# Substitutions in a minibinder against an RloB domain-containing protein

The target was an RloB domain-containing protein from Nocardiopsaceae.

Target sequence: MSKRRKRERRETSLDRRRPHREERRVYLVVCEGETEKRYFDTMKKHPDVRLHTVHARKAKHPQREIVVRSAAEAERDDYTERWAVFDTDGEDVAALVASAAREGIEAAPSTPTFETWLILHLRDHRSALVTGARAEKELRALPPRWNKGGTRFEDFAHGLQEACERAERLPPTGDPSTRIHQLVHALIRP

Starting binder sequence: MEGYSEELQAIRRRRRRKAREIRREYGATPEGRDEVLERKPDLVFEGVEEELELELRRRRARRR

A model of the two together, with the target as the first chain:
């Protein structure tokens, strides 16, 4: 009785004692501003979300071209993916996105600004926001009364699935739009 | 353009040297590699800033 169990366990145990090492996924997320960085930093700590290894960093200047350049200068072999997060301000960014892609950088633009993505956690929104200032005004008016310096993922966490669905239903460009849901999908551990 | 190229290469060499110093300080353990990845982006961004300043100086010298 015990010999038969030991042999079966030993064979199974020997196979399992040499587990296949899975490649650890490491993501660089270069942000244009502090709001985006706070969102991802607090998301990393949230108990209901499990992320791969994520390094969120703010570029030295709040300019989308600097964000992309900063991401591109980071070593490709250090990261599974390198992402550039920036506002379009309603401008055409197709050339910048194409330039990022040539450098192996994933771009996650939001139109007009990142606050579009935050609004989508709280409600559906399909009409033009026009400016970042209007997006901020709309966002501050919604419970729980967001303020820019106080951005925390915990205030948005309940709406994350809905935000992704709403973003996917929007056109990929135009006002409003965002690609942040695809970045979030990449960051979340299955 | 020799001065520009030399300055650009100096910026890049300094960044690489600092990255090597970080790798030596923290070693090759899994914890050490995580620490390297925490610190390296700041070096990269400092380097991008230095290159931008160099580019702006070059443009002013060429224009007027």
């Amino acid at each position: 009785m015990s010999k038969r169990r030991k042999r079966e366990r030993r064979e199974t145990s020997l196979d399992r004692r040499r587990p296949h090492r899975e490649e650890r996924r490491v993501y660089l997320v270069v942000c244009e501003g502090e709001t985006e960085k706070r969102y991802f930093d607090t998301m990393k700590k949230h108990p209901d979300v499990r992320l791969h290894t994520v390094h969120a960093r703010k570029a030295k200047h709040p300019q989308r071209e600097i964000v992309v350049r900063s991401a591109a200068e980071a070593e490709r072999d250090d990261y599974t993916e390198r992402w550039a997060v920036f506002d379009t301000d309603g401008e055409d960014v197709a050339a910048l996105v194409a330039s990022a892609a040539r450098e192996g950088i994933e771009a996650a633009p939001s139109t007009p600004t990142f606050e579009t993505w935050l609004i989508l956690h709280l409600r559906d929104h399909r009409s033009a926001l026009v400016t970042g200032a209007r997006a901020e005004k709309e966002l501050r008016a919604l419970p729980p009364r967001w303020n820019k310096g106080g951005t925390r993922f915990e205030d948005f966490a309940h709406g994350l699935q809905e935000a992704c669905e709403r973003a996917e239903r929007l056109p990929p460009t135009g006002d409003p739009s965002t690609r942040i849901h695809q970045l979030v999908h990449a960051l979340i551990r299955p | 353009m020799e001065g520009y190229s030399e300055e650009l290469q100096a910026i890049r060499r300094r960044r690489r040297r600092k990255a090597r110093e970080i790798r030596r300080e923290y070693g090759a353990t899994p914890e050490g590699r995580d620490e390297v990845l925490e610190r390296k982006p700041d070096l990269v961004f400092e380097g991008v800033e230095e290159e931008l300043e160099l580019e702006l100086r070059r443009r002013r010298a060429r224009r007027r």

All structures and effects on binding described here were computed, and none was measured.

## Contacts along the two binder helices

The first candidate carried R15L+D42I. In the starting design, R15 on the binder's first helix formed a salt bridge with target E73, and D42 on the second helix only grazed target R57. The R15L+D42I mutant was predicted to bind far less avidly than the starting design. No reliable pose emerged for it. Both substitutions replaced a charge with a hydrophobic side chain near an oppositely charged target residue, but their effects could not be separated.

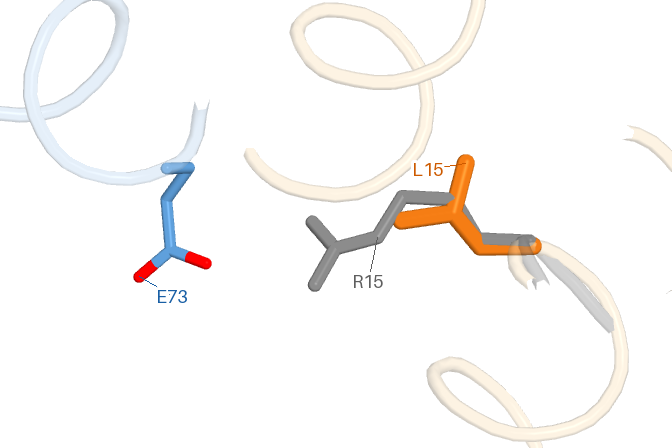
Close-up of R15L beside target E73, with the old side chain in gray, the new one in orange and target residues in blue. The close-ups each come from a single predicted structure, whose polar contacts are dashed; only those that persist from model to model count as bonds in the text.

V48Q changed a valine on the second helix that lay against R69 and E73 of a target helix. The V48Q variant probably bound much less strongly, and the binder could not be placed with confidence. A small hydrophobic residue can nestle against the aliphatic stems of charged side chains, and the longer, polar glutamine may have suited that space poorly.

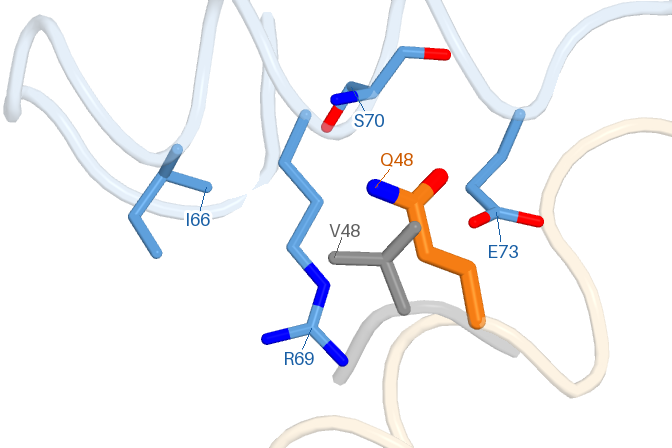
Close-up of V48Q with target I66, R69, S70 and E73.

D34F+E51Q altered two acidic residues of the second helix. Binder D34 paired with target R24, while binder E51 paired with target R69 and also sat near the like charge of target E73. Taking on D34F+E51Q led to a large predicted loss of binding, with no dependable model of the complex. Removing two salt bridges at once was a plausible cause, as was the bulk of the phenylalanine.

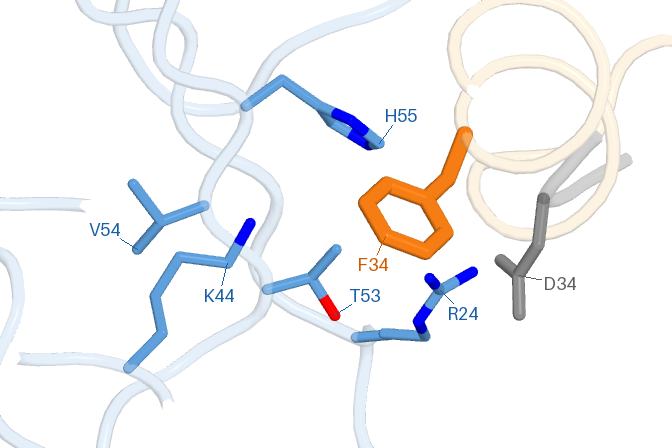
Close-up of D34F with target R24, T53 and H55.

In R23M+L37Y, the first substitution replaced a first-helix arginine that had marginal contact with target E75. The second replaced a leucine resting on target H55 and D78. R23M+L37Y left the modelled hold on the target far looser, and the pose was uncertain. Tyrosine may have been too large for the leucine's site, although a contribution from R23M could not be excluded.

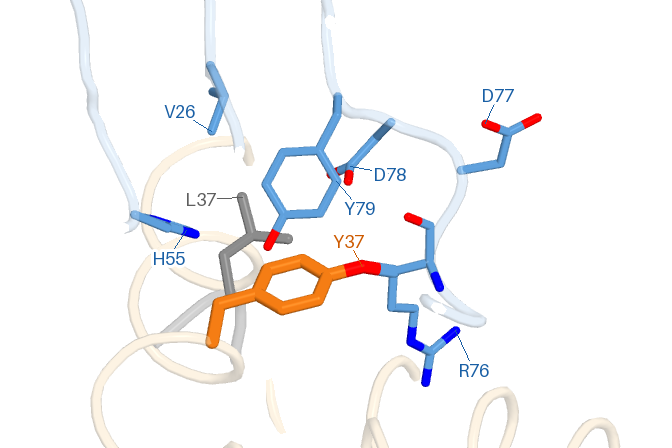
Close-up of L37Y with target V26, H55, D78 and Y79.

## The second helix against the target's strands, helices and loops

L52Y enlarged a binder leucine whose only partner was target I66. The L52Y mutant was expected to bind about as well as the starting design. The tyrosine kept the I66 contact, reached H61 in a target loop and formed a hydrogen bond with target Q63. The site evidently had room for a ring, but the added contacts brought no clear benefit, and the starting design was retained.

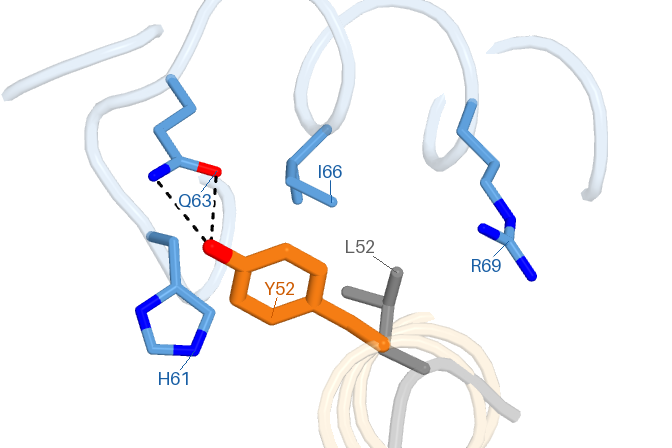
Close-up of L52Y with target H61, Q63 and I66.

L37Q+V48E replaced the binder leucine on target H55 and D78 and the valine on target R69 and E73. The L37Q+V48E variant probably bound far less strongly. Its placement on the target was unresolved. Two hydrophobic contacts had become polar, and the glutamate could have been repelled by target E73. The result agreed with that of V48Q, but did not show whether L37Q was harmful in itself.

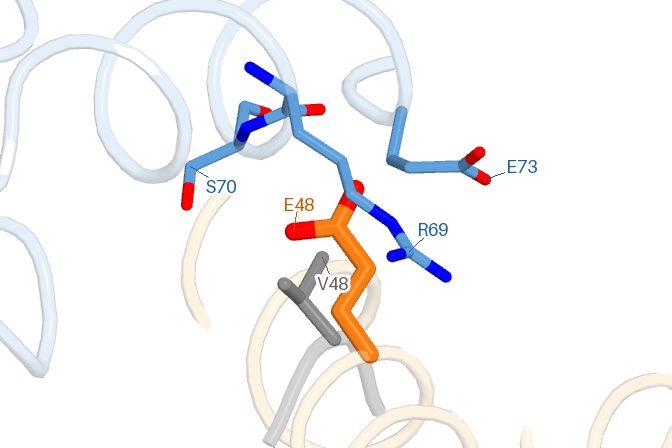
Close-up of V48E with target R69, S70 and E73.

P41M+L52Y combined the tyrosine at the target I66 site with replacement of a proline, within the binder's second helix, that touched only target R57. With P41M+L52Y, the computed result was an improvement in binding, and this candidate became the best design so far. M41 reached target L28, S70 and A74 as well as R57, while Y52 packed only on target I66. Binder D34 gained a hydrogen bond to target H55 and binder L37 gained contact with target Y79, although V44 lost contact with target A74.

Because L52Y alone had been neutral, P41M was the likely source of the gain. Methionine probably filled a partly hydrophobic space between the target's strands and helix, and removing the proline may also have made the binder's helix more regular.

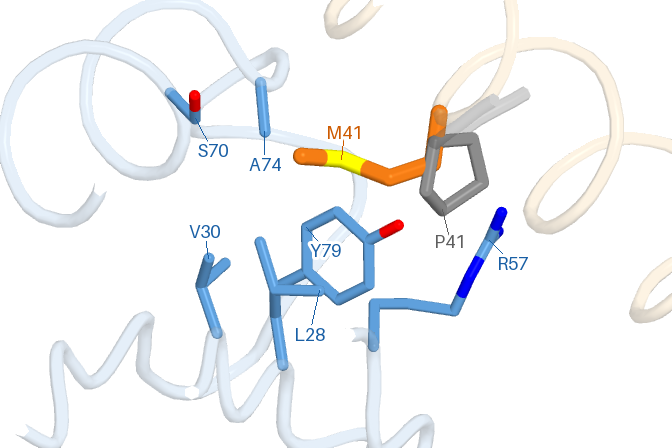
Close-up of P41M with target L28, R57, S70 and A74.

L37P+F45Y was made on this new background. Binder L37 now touched target H55, D78 and Y79, and binder F45 covered target V30, R57, K58, A59, K60 and S70. L37P+F45Y left the predicted hold much looser than that of the best design so far. P37 no longer reached target H55. Y45 formed a hydrogen bond to the backbone of target K58 but lost target V30 and R57. Nearby, binder D34 lost its contacts with target H55, and binder E38 lost its backbone hydrogen bond to target R57. Proline may have distorted the helix where it met this target strand, but the tyrosine could have shared the blame.

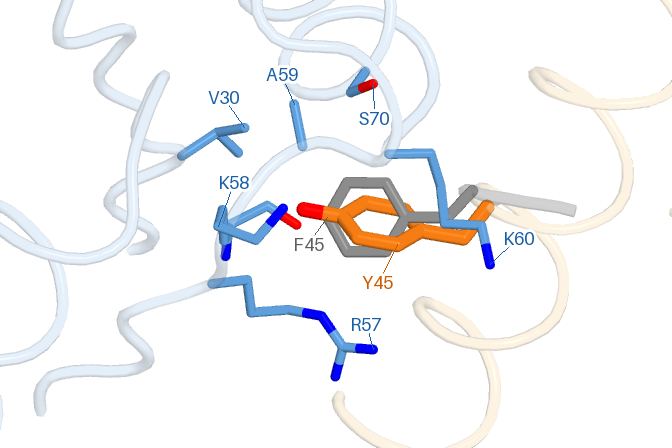
Close-up of F45Y with target V30, R57, K58, A59, K60 and S70.

A28G+F45L changed a binder loop alanine with no lasting target contact, together with the same broadly packed phenylalanine. The A28G+F45L mutant was predicted to bind more avidly than the best design so far, and both substitutions were carried forward. G28 also stayed clear of the target, and L45 touched only target R57 and K60. Further along the helix, binder E49 gained contact with target K60, and Y52 engaged target H61 and Q63. The smaller leucine may have let the helix settle closer to this target loop, or the glycine may have eased the binder's own turn. Neither substitution was tested alone.

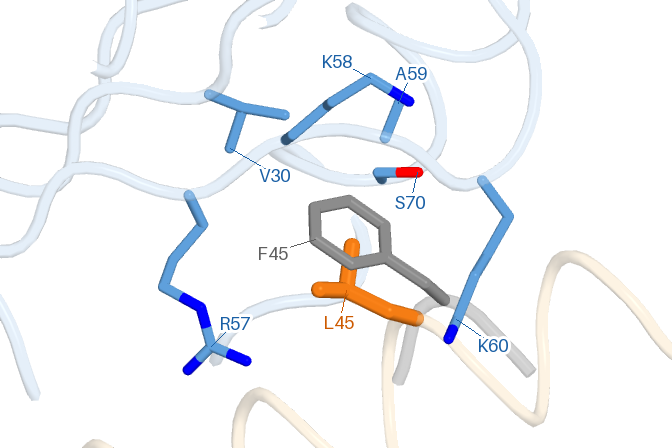
Close-up of F45L with target V30, R57, K58, A59, K60 and S70.

## Contacts around target K60, R69 and E73

E31Q+E51L removed two glutamates from the second helix. Binder E31 had no persistent partner on the target, whereas E51 formed a salt bridge with target R69. The E31Q+E51L variant probably bound much less strongly, and no trustworthy pose was obtained. Leucine may have fitted poorly at position 51, or E31 may have mattered indirectly. The contacts did not settle the question.

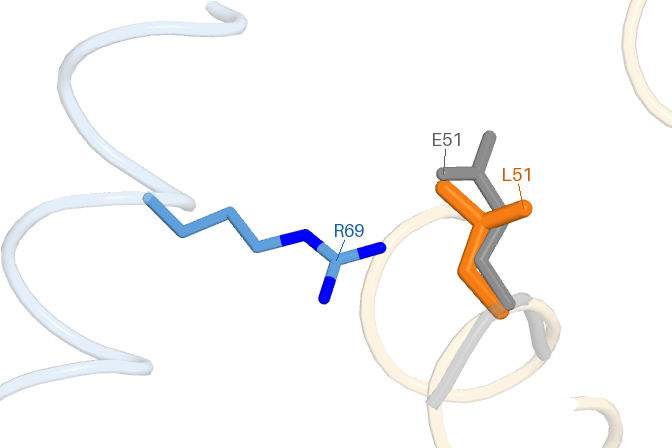
Close-up of E51L beside target R69.

E49A shortened a binder glutamate that lay against target K60 and H61 and was hydrogen-bonded to the latter. Adopting E49A produced essentially no change in predicted binding, and it was not kept. A49 still touched target K60, and binder E53 took over the interactions with target H61, while Y52 lost its hydrogen bond to target Q63. The second glutamate, one helical turn away, apparently compensated for the first.

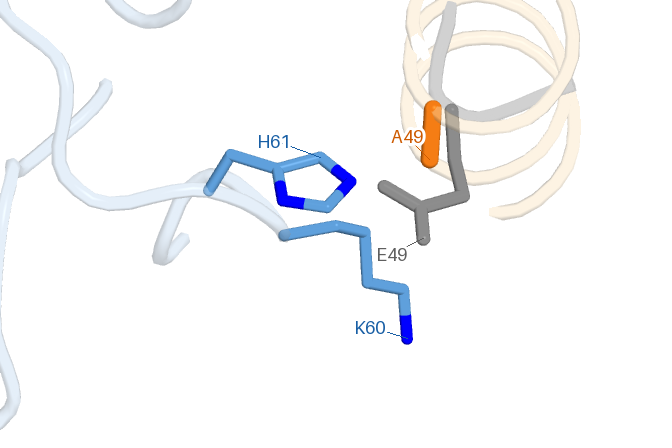
Close-up of E49A with target K60 and H61.

L45M replaced the binder leucine that rested on target R57 and K60. L45M left the modelled hold looser than that of the best design so far. The methionine kept both contacts and added target V30, A59 and S70, recovering much of the footprint of the original phenylalanine. Wider contact was therefore no guide to the outcome here. A compact, branched side chain may have seated the helix better than a longer, more flexible one.

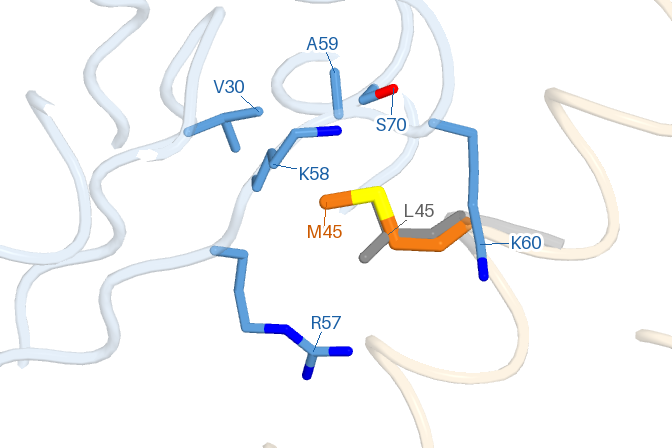
Close-up of L45M with target V30, R57, A59, K60 and S70.

E55N removed a salt bridge between the binder's second helix and target R69. The E55N mutant was expected to bind much as the best design so far did, and was set aside. The asparagine made no sustained contact with the target. This peripheral ion pair probably contributed little, as is common for salt bridges exposed to water.

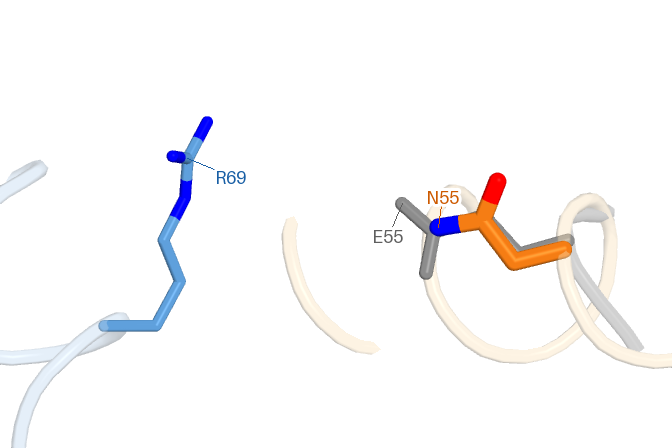
Close-up of E55N beside target R69.

R15L was then tested alone, again removing the first helix's salt bridge with target E73. The R15L variant probably bound about as strongly as the best design so far, and R15 was retained. The leucine found no stable partner on the target, so the bridge appeared dispensable in this background. That cast suspicion on D42I in the first candidate, although the starting design may simply have depended more on R15.

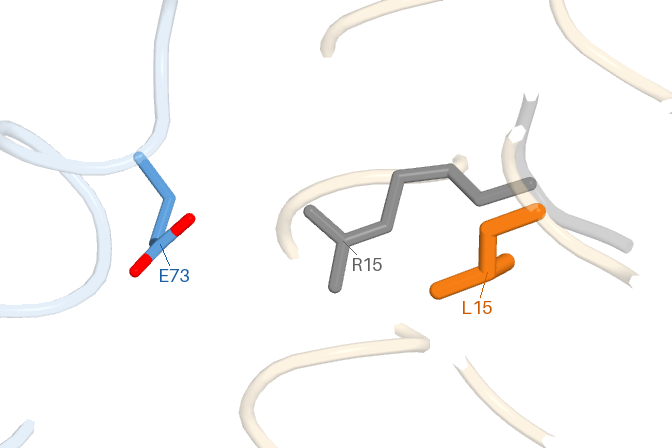
Close-up of R15L beside target E73.

E51M replaced the binder glutamate that paired with target R69. The computed result of taking on E51M was an improvement in binding, and the substitution was kept. M51 packed against target E73. On the binder's first helix, R12 gained a salt bridge with E73, at the price of approaching the like charge of target R69, and R15 now also packed on E73. Binder E55 lost its bridge to target R69.

Removing an acid near target E73 may have made room for the binder's arginines to engage it, with methionine supplying nonpolar contact. Loss of charge was not enough to guarantee a gain, since glutamine and leucine at position 51 had both appeared in much poorer candidates, though each came with a second substitution.

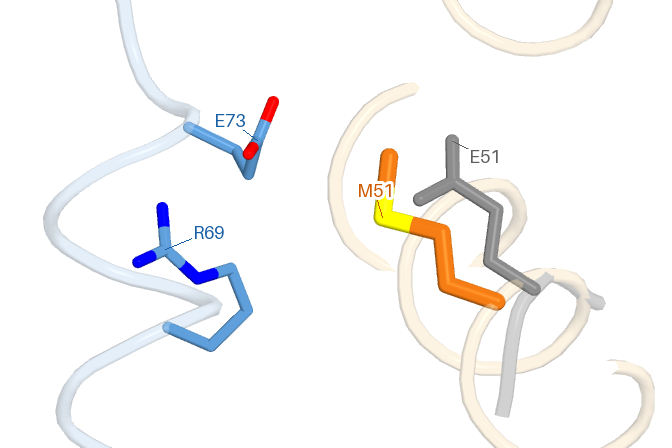
Close-up of E51M with target R69 and E73.

## The resulting complex

The best design overall carried A28G+P41M+F45L+E51M+L52Y. It was predicted to bind far better than the starting design, and its interface was modelled with confidence.

Final binder sequence: MEGYSEELQAIRRRRRRKAREIRREYGGTPEGRDEVLERKMDLVLEGVEEMYELELRRRRARRR

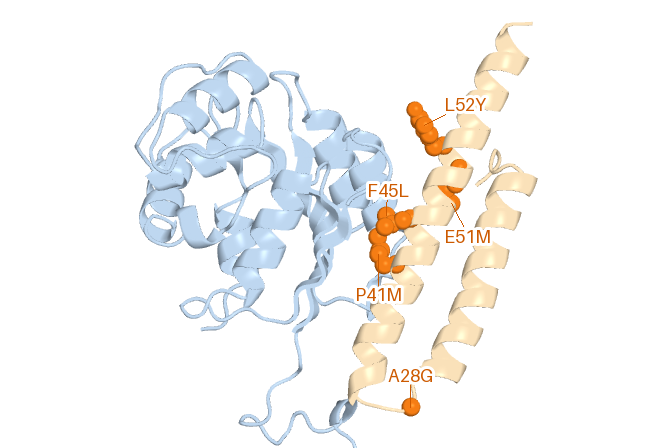
The whole final complex, with the target in pale blue, the binder in pale orange and the side chains that differ from the start as orange spheres.

## What the target wants from a binder

The predictions favored a binder helix with a hydrophobic stripe of well-matched side chains. Methionine suited binder position 41, against target L28 and R57, and position 51, against target E73. Leucine was preferred to methionine at position 45, beside target R57 and K60. The best design also kept L37 on target H55, D78 and Y79, and the small V44 and V48 on the target helix around S70 and E73. Position 52, over target I66, accepted leucine or tyrosine.

Polar contacts framed this stripe. Binder D34 and D42 paired with target R24 and R57, binder E38 made a backbone hydrogen bond with target R57, binder K40 paired with target E75 and D78, and binder R12 and R15 met target E73. Most of these were not tested singly, while R15, E49 and E55 could each be replaced with little predicted effect.

The predictions argued most directly against a longer, polar residue at binder position 48, and against methionine at 45. On the weaker evidence of paired substitutions, they also disfavored proline, tyrosine or glutamine at 37 and hydrophobic replacements for the aspartates at 34 and 42. Added contacts alone did not ensure better predicted binding.